# Mutating a minibinder against a Ligilactobacillus DUF1934 protein

The target is a DUF1934 domain-containing protein from Ligilactobacillus, possibly just one domain of it: MTSQNEIPVKIHVETVHRQDGQKEEYAEDFDGRLIEIGETVYLRYEEELPENEHATVTFKIAGDEEVQLTRKLEHQKLHLTFKPGKRIPSRYQTPYGNIPVATFAGRMETVLEDDPRAGKLEIDYRLYNGDSLLGDYKIRLQFTA

Its binding site lies mostly on β-strands and mixes hydrophobic and aromatic side chains with polar and charged ones.

The starting binder has 63 residues, with three helices and a long loop after the first: NEEDKEIIKEIFSILSRAEPYGFGPLPIFFKSDEEIKKFAKKHGLDPEEFLKDYKRFIEILLQ

All structures and binding effects described here are computed predictions, not measurements. Each mutant is made from, and compared with, the best design so far, called the reference. Mutations are always in the binder.

1. The F23R mutation boosts predicted affinity. In the binder's loop, phenylalanine rests against target T15, F59, L69 and I139. Arginine instead lies against target Y26, forms a salt bridge with E28 and hydrogen-bonds to the E48 backbone, while its own backbone bonds to R71. A long, positive side chain apparently suits this acidic neighborhood. This mutant becomes the reference.

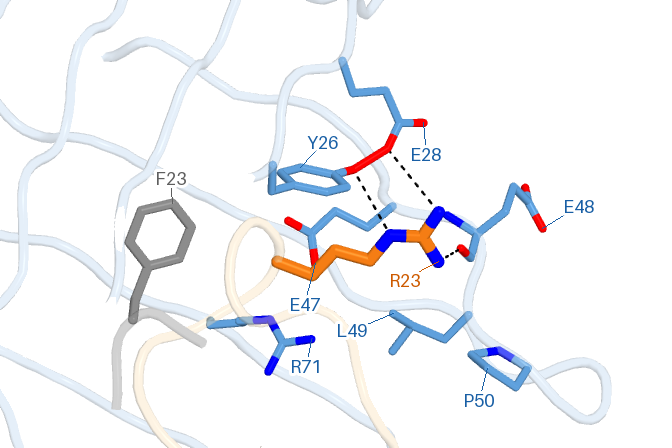
F23R near target Y26, E28 and E48, with the old side chain gray, the new one orange and target residues blue. Throughout, dashed lines are the polar contacts of just the one model drawn; the text goes by what most predictions agree on, which may be fewer bonds.

2. The S16Q/Y21S mutant is indistinguishable from the reference in predicted binding. Position 16 only grazes target Q19 before and after, adding a brush with H17. Binder Y21 has no steady partner, and serine merely skims target Y26 and R71. Neither mutation is kept.

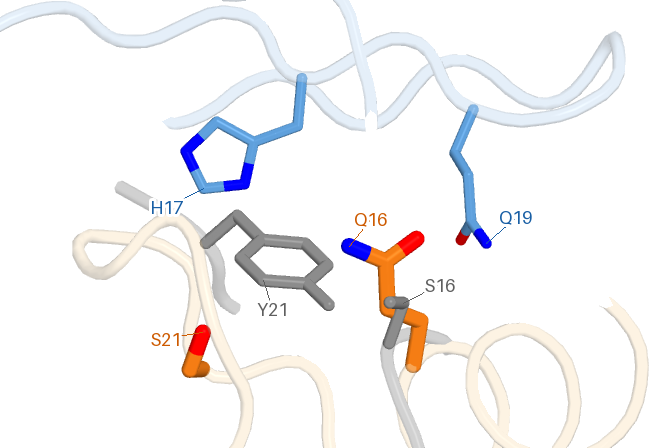
S16Q and Y21S, with target H17 and Q19.

3. Introduced together, Y54I and Q63F severely impair predicted binding. Binder Y54, in helix 3, leans on target Y96, while Q63 has no lasting contact. Losing the aromatic pairing may be responsible, but the mutant cannot be placed reliably and neither mutation is tested alone. Both are dropped.

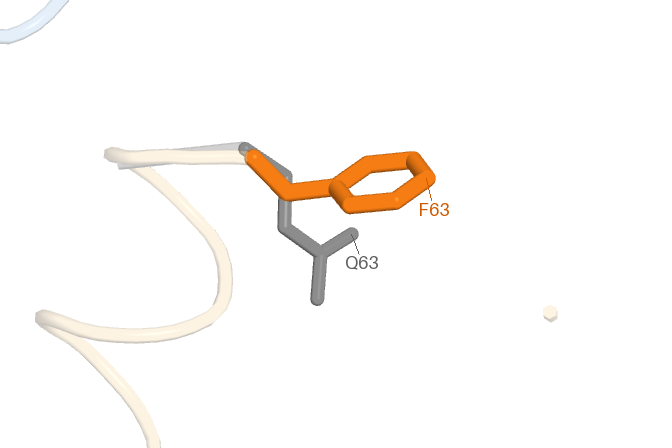
Q63F, with no target residue close enough to draw.

4. The S13T and R17S mutations spare predicted affinity. In helix 1, threonine gains a hydrogen bond to target D20, while removing the arginine costs one to target Q22. These changes may offset each other, and the reference stands.

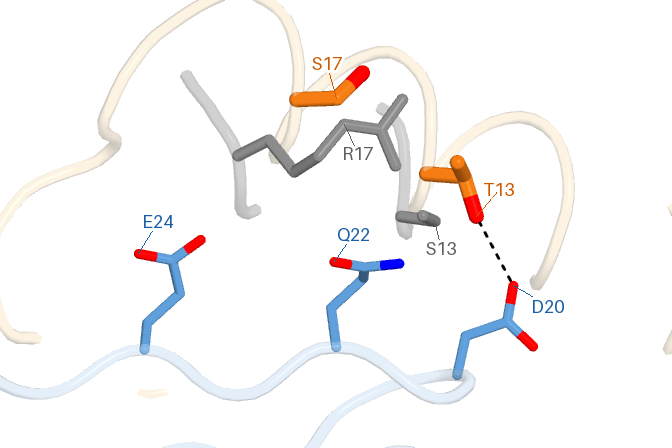
S13T and R17S beside target D20, Q22 and E24.

5. Set against the reference, I8N/P27Q shows inferior modelled binding. Position 8 remains marginal. Loop P27 only brushes target Y92, whereas glutamine lies against target R71; nearby, binder P25 loses its backbone hydrogen bond to target Y137. Proline's rigid ring may help shape the loop, although I8N could share the blame. Both are discarded.

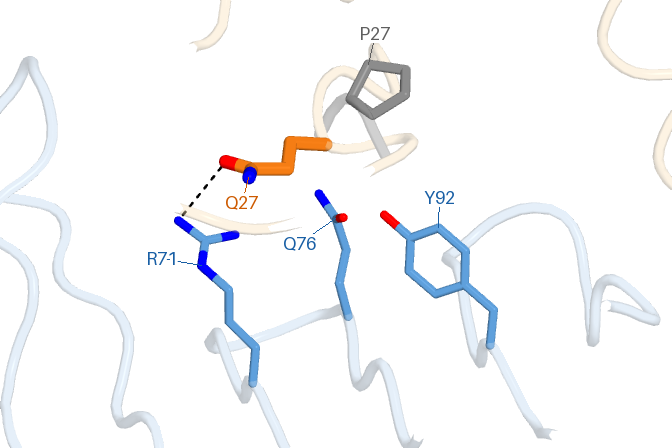
P27Q among target R71, Q76 and Y92.

6. When introduced into helix 3, K55L has no appreciable effect on predicted binding. Lysine makes no steady contact, and leucine only just reaches target Y96. The reference is unchanged.

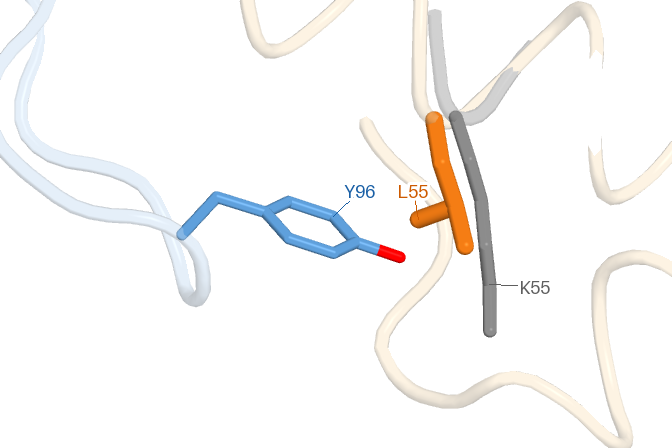
K55L beside target Y96.

7. The L26F and I36Y mutations compromise predicted affinity. In the loop, phenylalanine keeps leucine's partners, target Y92 and L127, and adds V101 and L134. In helix 2, position 36 loses a faint contact with target Y96. The added packing does not explain the decline, and neither mutation is kept.

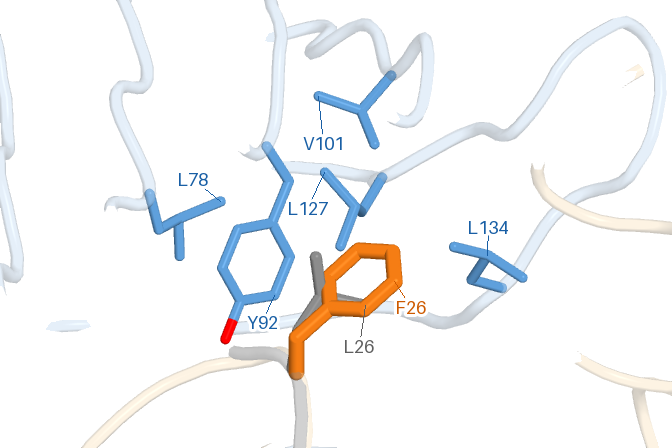
L26F among target Y92, V101, L127 and L134.

8. The R23H/L26R mutant is far inferior to the reference in computed binding. Histidine hydrogen-bonds to target T15 but gives up the E28 salt bridge. Arginine at 26 trades hydrophobic contact with target Y92 and L127 for a place near the positive R71. Lost attraction and new repulsion plausibly both contribute. The reference stands.

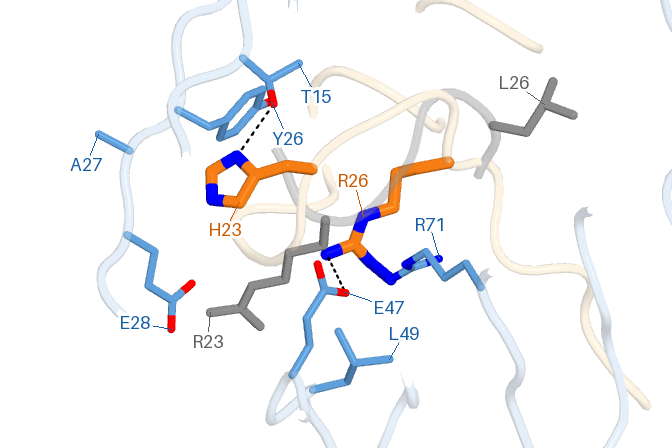
R23H and L26R, with target T15, Y26, E28 and R71.

9. Together, E6K and R23F impair predicted binding. Position 6 has no steady contact in either form. The restored phenylalanine returns to target F59, L69 and I139, sacrificing the bonds to E28 and E48. This agrees with mutant 1, and the pair is dropped.

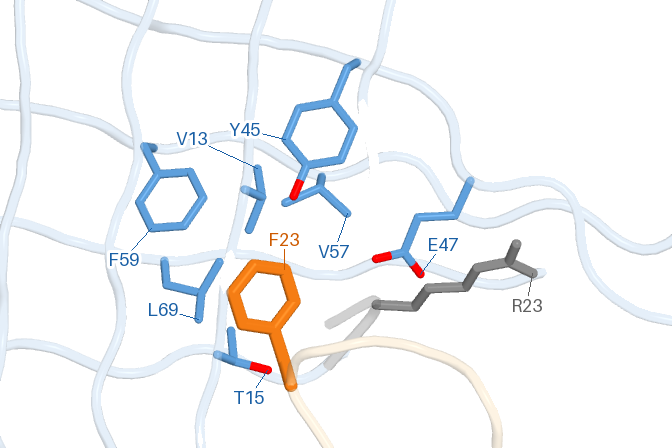
R23F among target T15, V57, F59 and L69.

10. The P25L and K55L mutations boost predicted affinity. Loop P25 sits against target L78, L80 and Y137; leucine meets L69 and R71 instead. Binder Y21 also settles onto target L49 and P50, suggesting a local loop adjustment. Binder L55 again just grazes target Y96, and since K55L alone is neutral, P25L probably drives the gain. Both enter the reference.

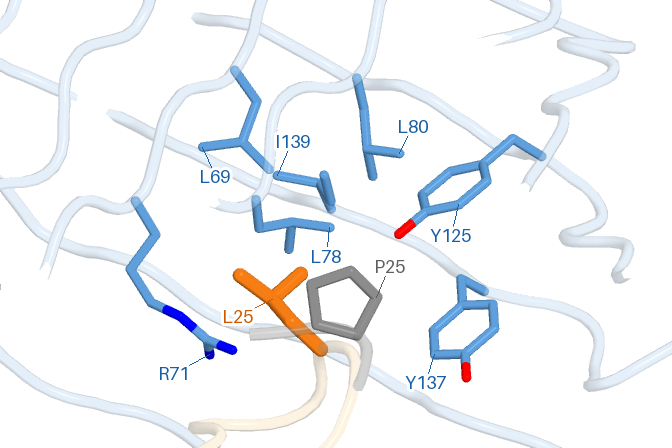
P25L among target L69, R71, L78, L80 and Y137.

11. Against this new reference, R23F/L25P has far inferior predicted binding. Phenylalanine exchanges arginine's polar links to target T15, Y26, E28 and E48 for largely hydrophobic packing, and proline only skims target L69 and R71. Both reversions probably cost something, and neither is kept.

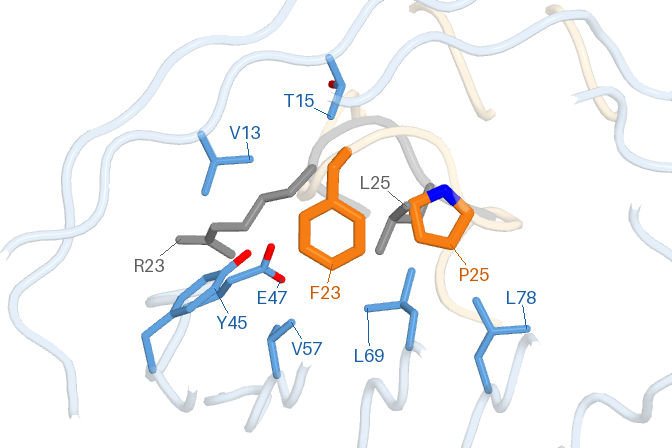
R23F and L25P, with target V13, T15 and L69.

12. When introduced together, F12W and L26P improve predicted binding. In helix 1, phenylalanine touches target H17 and L134; tryptophan covers L127 and L134 and hydrogen-bonds to Y137 and the L134 backbone. Its indole offers a donor that phenylalanine lacks. Proline retains leucine's contacts with target R71, L78 and L127, swaps Y92 for Y137, and may stiffen the loop. The credit cannot be divided, and both are carried forward.

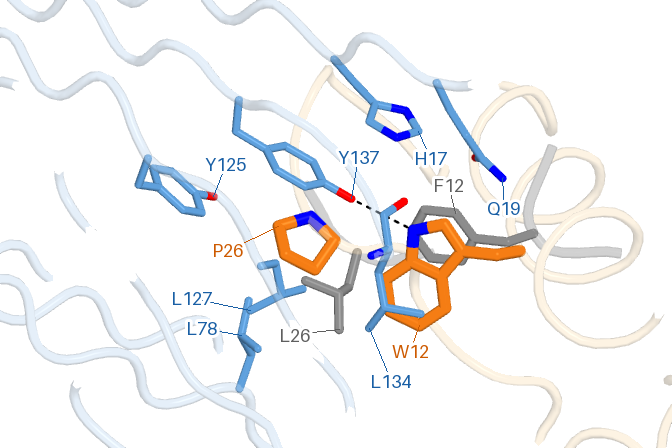
F12W and L26P, with target L78, L127, L134 and Y137.

13. The E10R mutation spares predicted affinity. Neither side chain at this helix 1 position engages the target steadily, which probably explains why reversing the charge matters so little. The reference keeps glutamate.

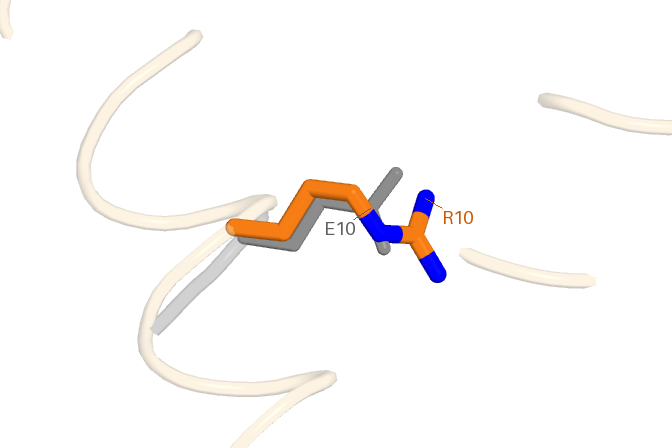
E10R, with no target residue near enough to show.

14. The I28V mutant roughly matches the reference in modelled binding. In the loop, isoleucine spans target L49, R71 and L73, while valine, one carbon smaller, holds only L73. The extra reach seems dispensable, though the reference retains isoleucine.

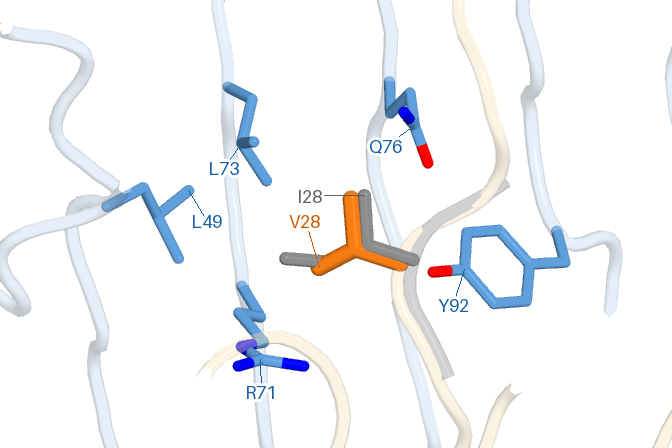
I28V beside target L49, R71 and L73.

15. Introducing S13A and S32D leaves predicted binding essentially unchanged. Position 13 only brushes target Q19 either way. Aspartate at loop position 32 loses a backbone hydrogen bond to target Y96, at no evident net cost. Neither mutation is adopted.

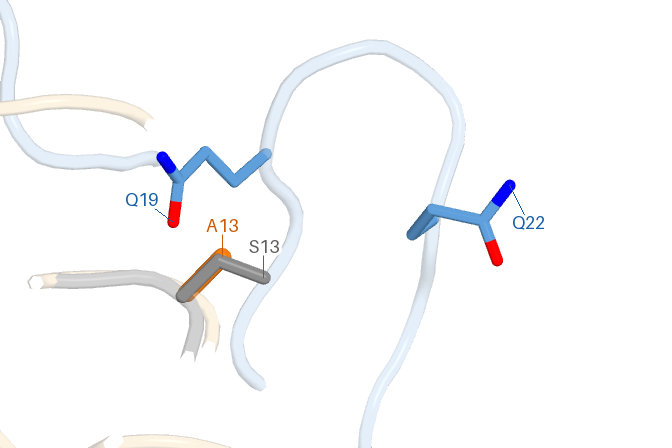
S13A near target Q19 and Q22.

16. The P26V and F29H mutations severely compromise predicted affinity. Valine touches target L78 and Y92 but loses L127, Y137 and the backbone bond to R71. Loop F29 nestles against target Y92, T94 and I99, with a backbone bond to Q76, whereas the smaller, more polar histidine hardly reaches Q76 and Y92. Either loss could matter, and both mutations are dropped.

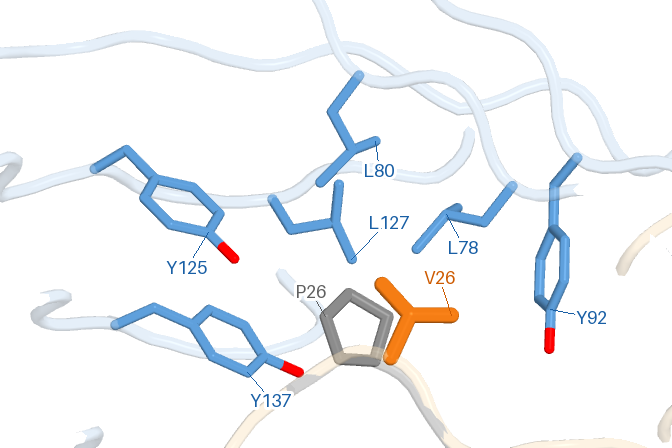
P26V among target L78, Y92, L127 and Y137.

17. Compared with the reference, F29N is far inferior in predicted binding. Asparagine hydrogen-bonds to target Q76 and touches P95 but abandons Y92, T94 and I99. The binder shifts, and its R23 loses the salt bridge to target E28. This single mutation suggests that the hydrophobic ring anchors the whole loop. Phenylalanine stays.

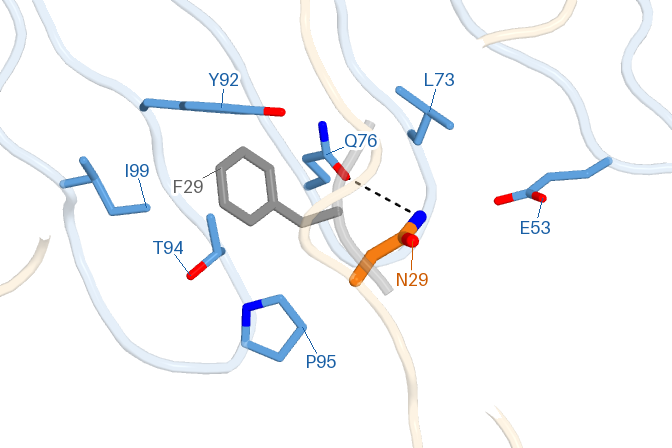
F29N among target Q76, Y92, T94, P95 and I99.

18. Introduced together, R17H and G24Y impair predicted binding. Histidine preserves arginine's contacts with target Q22 and E24. Loop glycine scarcely touches the target, whereas tyrosine presses against target V13, T15, Y26 and E47 and hydrogen-bonds to Y45. Binder R23 meanwhile loses its backbone bond to target T15 and its packing against E47, so the bulky ring may displace its neighbor, although G24Y is not tested alone. Neither is kept.

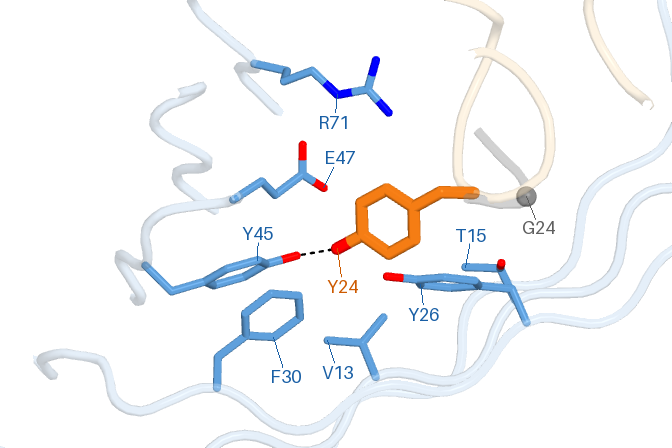
G24Y among target T15, Y26, Y45 and E47.

The best design is mutant 12, which carries F12W, F23R, P25L, L26P and K55L and is predicted to bind far better than the start, with a confidently modelled interface: NEEDKEIIKEIWSILSRAEPYGRGLPPIFFKSDEEIKKFAKKHGLDPEEFLKDYLRFIEILLQ

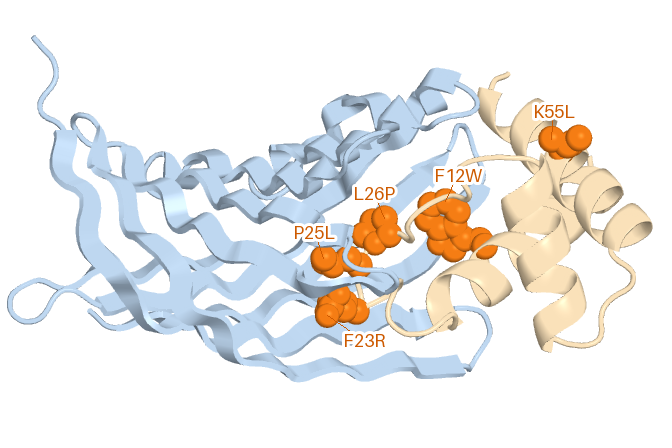
The final complex, with the target pale blue, the binder pale orange and side chains that differ from the start as orange spheres.

The predictions favor a binder whose loop supplies both charge and hydrophobic packing. The clearest preferences are arginine at 23, facing target E28 and E47, and phenylalanine at 29, against target Y92, T94 and I99. Leucine at 25 probably helps, and tryptophan at 12 with proline at 26 is favored as a pair around target L127 and Y137. In helix 3, binder Y54, L55 and I58 offer aromatic and aliphatic surface to target Y96, while binder L61 and L62 cover target I99.

The predictions disfavor removing the charge at binder position 23 or placing a small polar residue at 29. Paired mutations also caution, less firmly, against bulk at 24, a positive charge or large aromatic ring at 26, and replacing binder P27 or Y54. Changes at the fringe, such as positions 10, 13 and 16, do little, and extra contacts alone do not ensure better predicted binding.